How does a small protein grip a surface that mixes greasy side chains, charges and bare backbone? This site, on the PEP motif putative anchor domain protein from an unclassified Nitrosomonas, presented all three, and each polar group a binder covers needs a partner to replace the water it loses. All structures and shifts in binding described here came from computation, not experiment.

The target: MAAPMQWGNTGHWYEFISTPTSATDAFTFAQASTFDGMHGYLATITSADENWFVSNDIAGGSFAWLGGSDAGAPINQFTWRNGPETGQAFTYTSWWRDDPNNVGGEDYVFTNYQIGLWVDYTDSPFHRGEPIGYVIEYGDTPLPLVPEPETYAMLLAGLGLLSIAAHRRKVTEA

The starting 63-residue minibinder: QKEHYTQADLNEVLRQLRVLMKKRAEGGGTDAGLTPEERAEFDRLLALYFAIMADLKAQAAAQ

Co-folded model of the target and the binder:
């Protein structure tokens, strides 16, 4: 297992997990992961250089979930869901051809359908038999969701750190 | 035509793809940001990348 790799001197670190993983599980596992005192999140892409680093240097051209979704929003209105860009609409995109091409049902984004090119897709760990992994980003961000005190008590009392990490913020996200 | 590709071949195709990817991004992040000639070259480079990756994986598996 390779250690996370920093993108230049940005203070943002990235790691590719090659295990076939559904999008919703990938969101959960990335947020539960920690590195160097930071909490993880699925990679959020705001530039062509970041897209190339994530898609080529980190994921090596393999299918990998990114941290965007339009779940719970009007179709094709994607936002970044965790990390410092939480709630921001996509300003940079790298869609394959004219994707997103689906009207409903394909709420998640993976890169490397072709190298560096994104498609929207369903909550599945495979596309036509090819595994979909994910890229975890660790960045200079607001702290991850701060669980309410009741949430900490539940984590301490029984859930453990092995499988559940959906921390909630005390305030609504903007 | 080579029967086996090298890491240098991969690095070169990636360099060329990155140039077109940046131009594509400047034009809005879809194929419409490229001229028809550039789209054809982009498609050729994507196919070449796939062939190189498949060959390099096959070479690694044979070791």
């Amino acid at each position: 297992m390779a250690a996370p790799m920093q993108w230049g001197n940005t203070g943002h670190w990235y790691e590719f997990i090659s295990t076939p993983t559904s999008a919703t599980d990938a969101f959960t596992f990335a947020q539960a992961s920690t590195f160097d005192g930071m909490h993880g999140y699925l990679a959020t892409i705001t530039s062509a250089d970041e897209n190339w680093f994530v898609s080529n240097d980190i994921a090596g051209g393999s299918f990998a979930w990114l941290g965007g979704s339009d779940a719970g929003a009007p179709i094709n209105q994607f936002t970044w869901r965790n990390g410092p860009e939480t709630g921001q609409a996509f300003t940079y995109t790298s869609w394959w051809r004219d994707d997103p091409n689906n009207v409903g049902g394909e709420d998640y984004v993976f890169t490397n359908y072709q190298i560096g090119l994104w498609v929207d897709y369903t909550d599945s760990p495979f596309h036509r038999g090819e595994p979909i992994g994910y890229v975890i980003e660790y960045g200079d961000t607001p702290l991850p969701l701060v669980p309410e005190p009741e949430t900490y008590a539940m984590l301490l009392a029984g859930l453990g750190l092995l499988s559940i990490a959906a921390h909630r913020r005390k305030v609504t996200e903007a | 035509q080579k029967e086996h590709y090298t890491q240098a071949d991969l690095n070169e195709v990636l360099r060329q793809l990155r140039v077109l990817m940046k131009k594509r991004a400047e034009g809005g992040g879809t194929d419409a940001g490229l001229t028809p000639e550039e789209r054809a070259e982009f498609d050729r480079l994507l196919a070449l990348y796939f062939a190189i990756m498949a060959d390099l994986k096959a070479q690694a598996a044979a070791q």

The binder's first helix lay against the target's Asp49 and Trp52, its connecting loop ran alongside target Trp95 and Arg97, and its second helix met target Ile115 and Leu117.

The first step, Arg24 to Lys in the binder's first helix, was predicted to reduce affinity sharply. Arginine had hydrogen-bonded to the backbone of target Trp95, and the shorter lysine may have fallen short, though the variant could not be placed reliably.

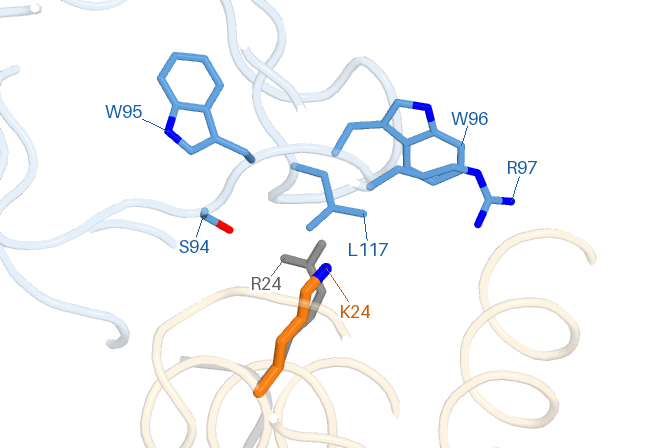
Arg24 to Lys, overlaid on the earlier pose, with the old side chain gray, the new one orange, and target residues including Trp95 and Arg97 blue. Dashes in these pictures mark polar contacts in a single prediction; the description keeps to bonds found in a majority of the models.

Next came Leu14 to Tyr with Phe42 to Val, one in each helix. Predicted affinity dropped far below the start's. Leucine had rested against target Trp52 and Asn56, and phenylalanine against target Leu117. Crowding at one spot or a gap at the other could have been responsible, but no dependable pose emerged.

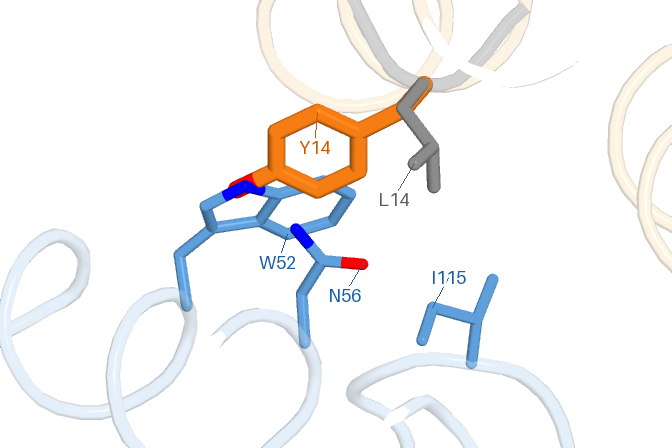
Leu14 to Tyr, overlaid on the earlier pose, near target Trp52, Asn56 and Ile115.

With Lys22 to Arg, the modelled hold was about as firm as before. Either positive side chain reached from the first helix to form a salt bridge with target Asp49. Lysine stayed.

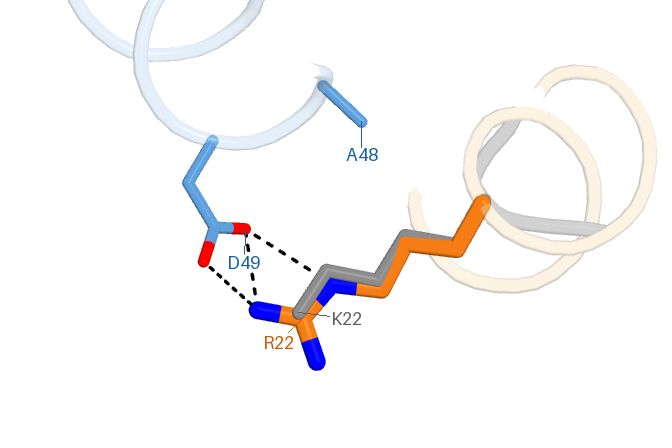
Lys22 to Arg beside target Ala48 and Asp49.

Phe50 to Ala, in the second helix, was predicted to enhance affinity and gave the best design so far. Neither residue made lasting contact with the target, so the contacts left the gain unexplained.

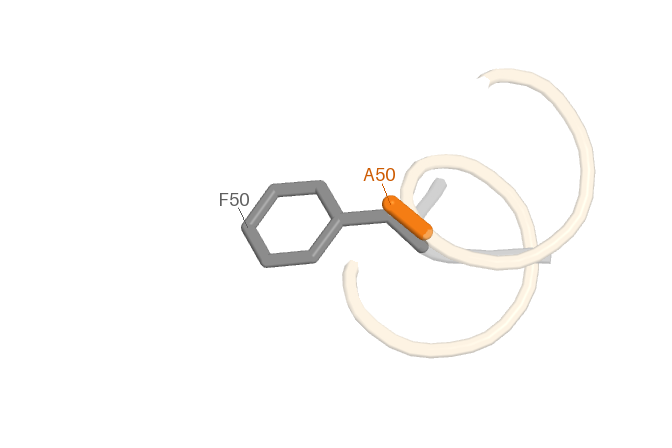
Phe50 to Ala, with no target residue close enough to show.

Met21 to Tyr, in the first helix, lowered predicted affinity relative to that design. Methionine had nestled against target Gly116 and Leu117, whereas tyrosine touched Gly116 and Trp52. The rigid ring may have fitted less well than a flexible chain.

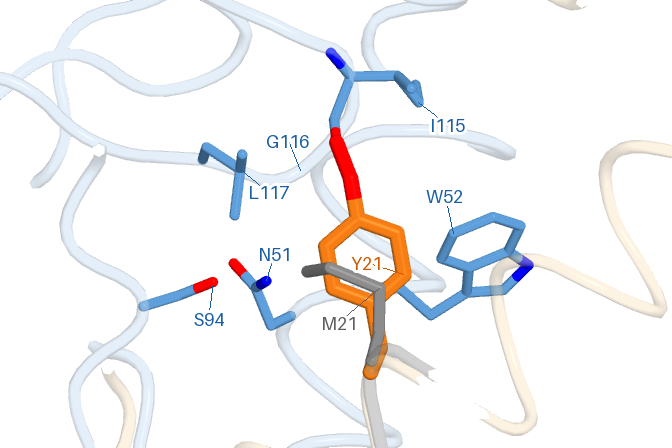
Met21 to Tyr among target Trp52, Gly116 and Leu117.

Changing the loop's Asp31 to Gly left the computed grip much the same and was not kept. A salt bridge to target Arg97 vanished, suggesting it had contributed little, as is common for charge pairs competing with water.

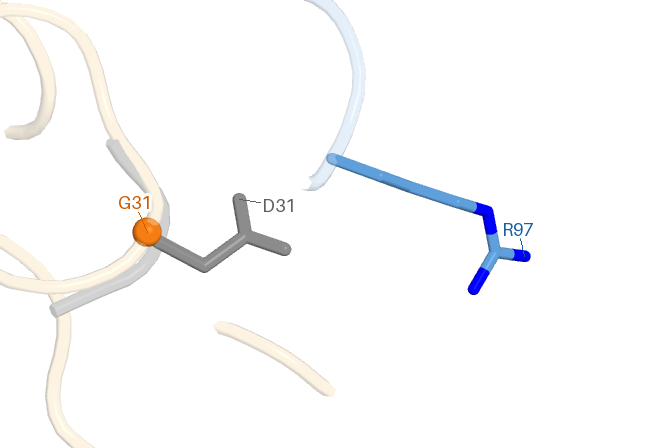
Asp31 to Gly near target Arg97.

Arg18 to Gln, in the first helix, was an affinity-reducing change in the predictions. Glutamine still leaned on target Trp52 but could not keep arginine's salt bridge to target Asp49. This charge pair apparently mattered.

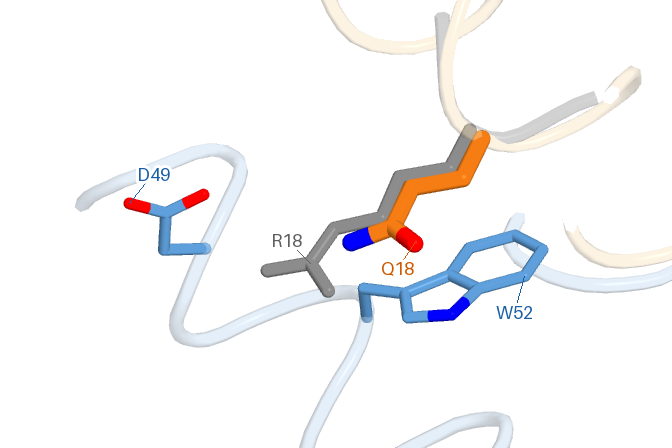
Arg18 to Gln beside target Asp49 and Trp52.

The next step paired Asp31 to Asn with Met53 to Lys. Predicted affinity rose, and both were carried forward. Position 31 traded its salt bridge for a backbone hydrogen bond with target Asp98. In the second helix, Lys53 hydrogen-bonded to the backbone of target Gly60, which methionine had only grazed. Binder Arg24 also reached the backbone of target Arg97, and binder Thr30 settled against target Asp98. Neither change could be credited alone.

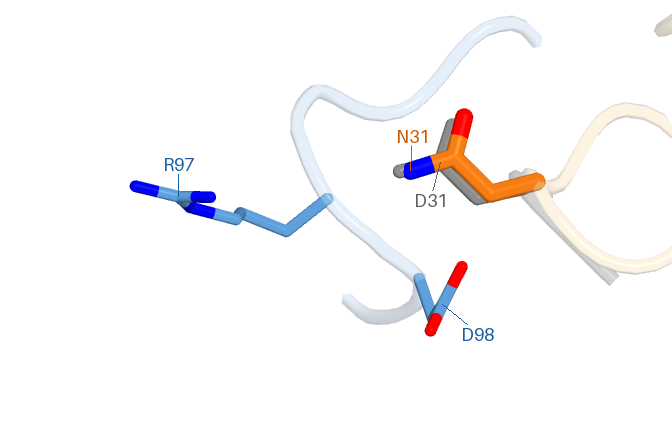
Asp31 to Asn beside target Arg97 and Asp98.

Judged against this new best, Met21 to Tyr with Lys22 to Arg gave a similar predicted hold and was set aside. Tyrosine kept methionine's packing, which now included target Trp52, and added hydrogen bonds to the backbone of target Ile115, Gly116 and Leu117. Arg22 preserved the bridge to target Asp49, and binder Leu17 met Trp52. Perhaps offsetting this, binder Arg24 lost its backbone bonds and Thr30 left target Asp98.

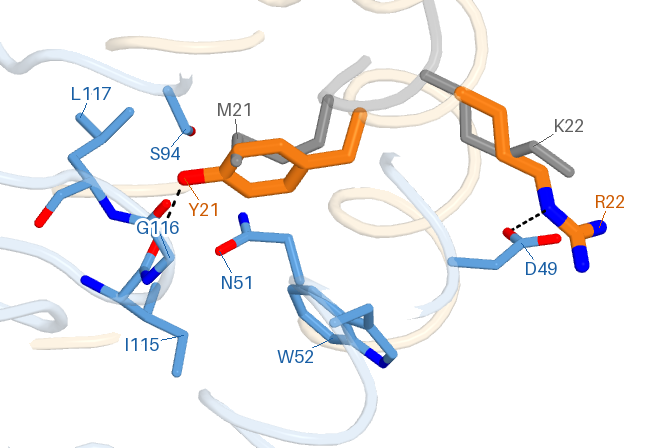
Met21 to Tyr and Lys22 to Arg, with target Asp49, Trp52 and Ile115 to Leu117.

Met21 to Tyr alone, on the same background, was predicted to cut affinity severely. It retained the packing and added a hydrogen bond to the backbone of target Ile115, so the contacts did not explain the loss. By comparison, Arg22 seemed to have compensated for tyrosine in the previous step.

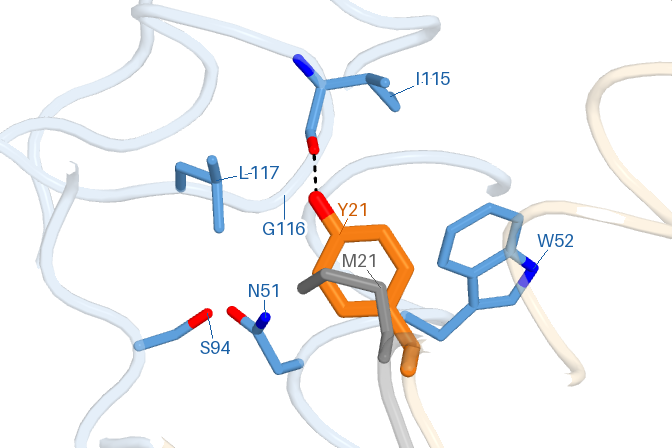
Met21 to Tyr near target Trp52, Ile115 and Leu117.

Then came Met21 to Tyr with Gly29 to Asn, and computed affinity fell far below the best design so far. Tyrosine made the same contacts again. In the loop, Asn29 pressed against target Tyr92 and Thr93, where glycine had skimmed Thr93 through Trp95, and binder Arg24 lost its bond to target Arg97. The added packing brought no evident rescue.

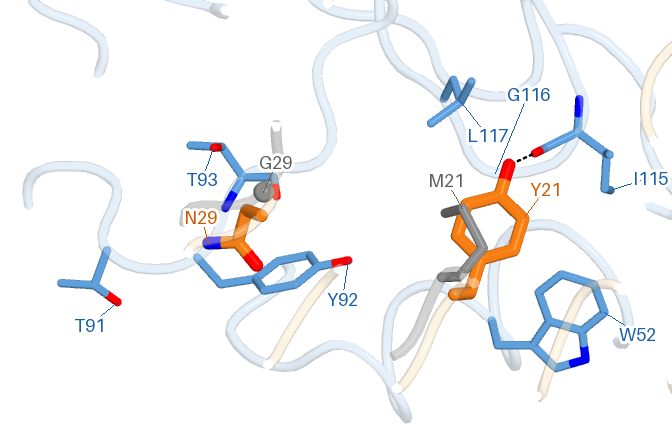
Met21 to Tyr and Gly29 to Asn, with target Trp52, Tyr92, Thr93 and Ile115.

Combining Met21 to Tyr with Pro36 to Glu loosened the modelled hold relative to the best design so far. Tyrosine again bonded to the backbone of target Ile115. Position 36, in the second helix, had no stable target contact either way, leaving it unclear why the loss was milder than with tyrosine alone.

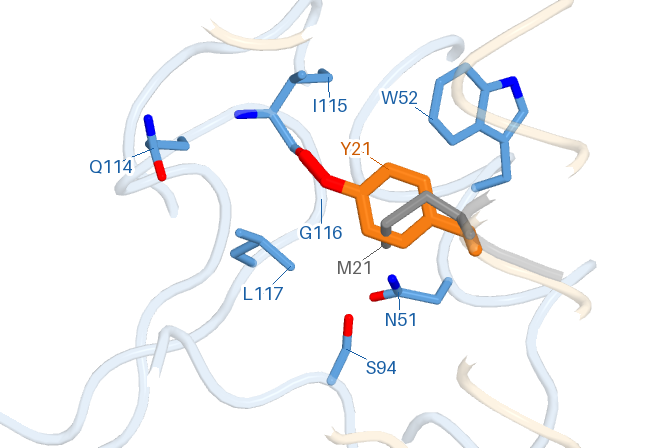
Met21 to Tyr with target Trp52 and Gln114 to Leu117.

Asn31 to Tyr with Tyr49 to Ser was predicted to be strongly affinity-reducing. Tyr31 lay against target Arg97 but gave up the bond to Asp98. In the second helix, the small Ser49 scarcely reached target Ile115, where the ring had packed, and binder Leu14 parted from target Asn56. Either change could have done the damage.

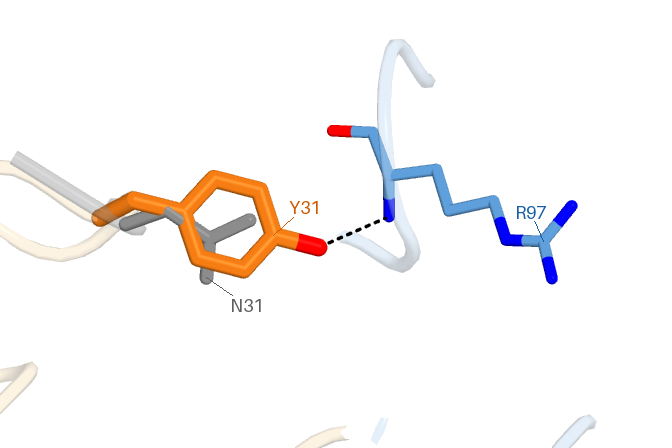
Asn31 to Tyr beside target Arg97, with the old binder overlaid on the new pose.

Leu14 to Met with Asp55 to Asn raised predicted affinity, and both were kept. Met14 stayed on target Trp52 but left Asn56, while position 55, in the second helix, never steadily engaged the target. Binder Lys22, Gly28 and Thr30 gained contacts with target Ala48, Thr93 and Trp95, respectively, while binder Met21, Arg24 and Lys53 lost theirs with target Leu117, Arg97 and Gly60. The binder may have settled differently, though neither change was tested separately.

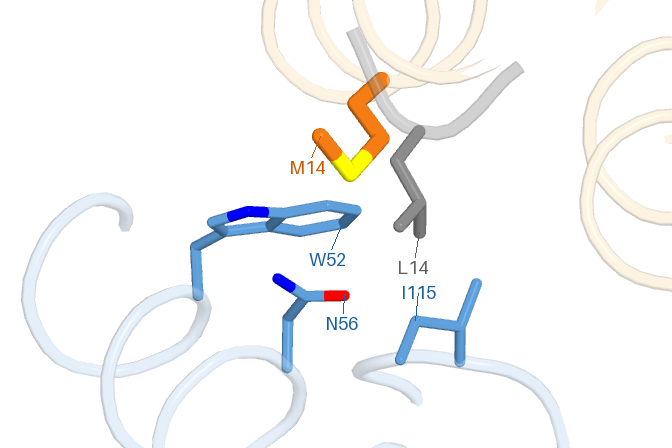
Leu14 to Met near target Trp52, Asn56 and Ile115.

Against that design, Met21 to His with Phe42 to Gln had a much looser predicted grip. Histidine packed against target Trp52 and Leu117, leaving Gly116, and bonded to the backbone of Ile115. Gln42 only brushed target Leu117. Binder Leu17 and Lys53 picked up target Trp52 and Gly60, but binder Tyr49 lost a hydrogen bond to target Asn56. Polar replacements plausibly suited this greasy patch poorly.

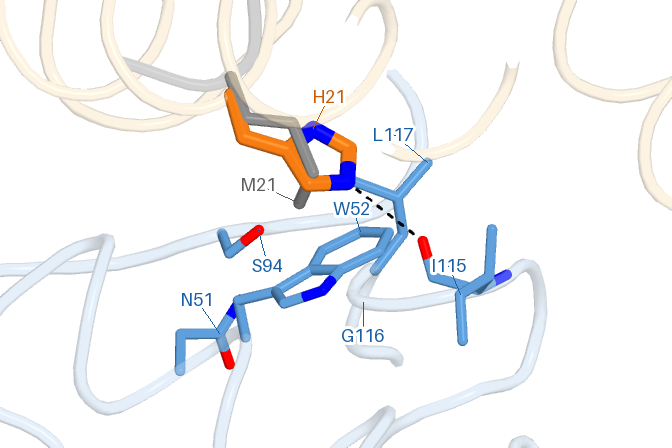
Met21 to His among target Trp52, Ile115, Gly116 and Leu117.

Leu17 to Glu, in the first helix, was predicted to weaken binding. Both residues made only glancing contact with target Trp52 and Ile115, so the cost may have come from placing a charge beside nonpolar groups.

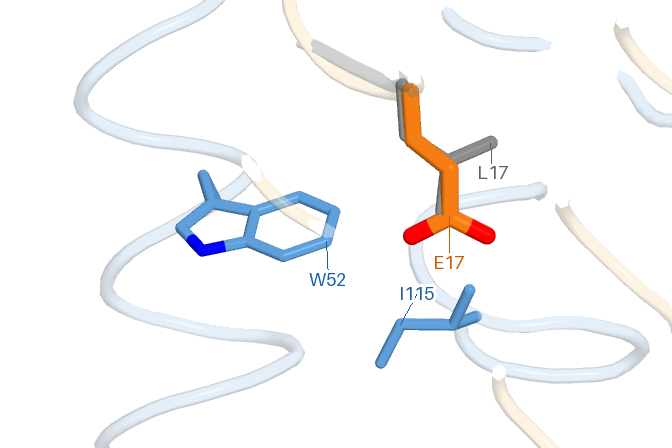
Leu17 to Glu near target Trp52 and Ile115.

The best design overall carried Leu14 to Met, Asp31 to Asn, Phe50 to Ala, Met53 to Lys and Asp55 to Asn. It was predicted to bind far better than the start, with a confidently modelled interface.

Its sequence: QKEHYTQADLNEVMRQLRVLMKKRAEGGGTNAGLTPEERAEFDRLLALYAAIKANLKAQAAAQ

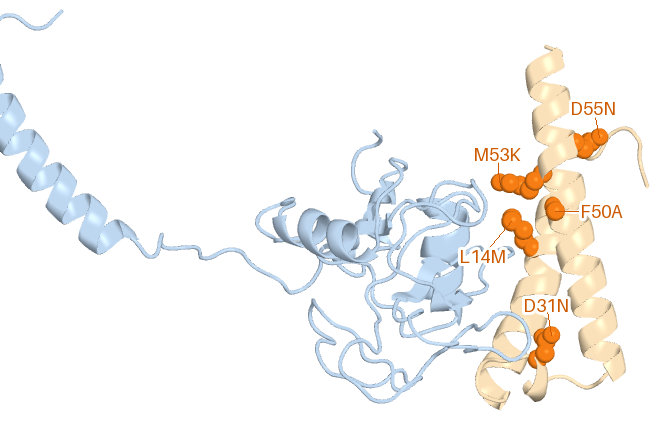
The final complex, with the target pale blue, the binder pale orange and side chains that differ from the start as orange spheres.

The predictions favored a first helix with flexible nonpolar side chains at 14 and 21 against target Trp52, positive charges at 18 and 22 facing target Asp49, and arginine at 24 reaching the backbone of target Trp95. In the favored loop, Gly28, Gly29 and Asn31 made backbone hydrogen bonds along target Thr93 to Arg97, with no need for a negative charge at 31. On the second helix, the large hydrophobic Phe42, Leu46 and Tyr49 covered the region around target Ile115 and Leu117, and away from the interface, alanine beat phenylalanine at 50.

The predictions disfavored lysine at binder position 24, losing the charge at 18, glutamate at 17 and tyrosine at 21, which only broke even alongside Arg22. Smaller side chains at 42 and 49 also fared badly, though only ever in paired changes. At position 21, extra hydrogen bonds never improved on methionine's plain nonpolar packing.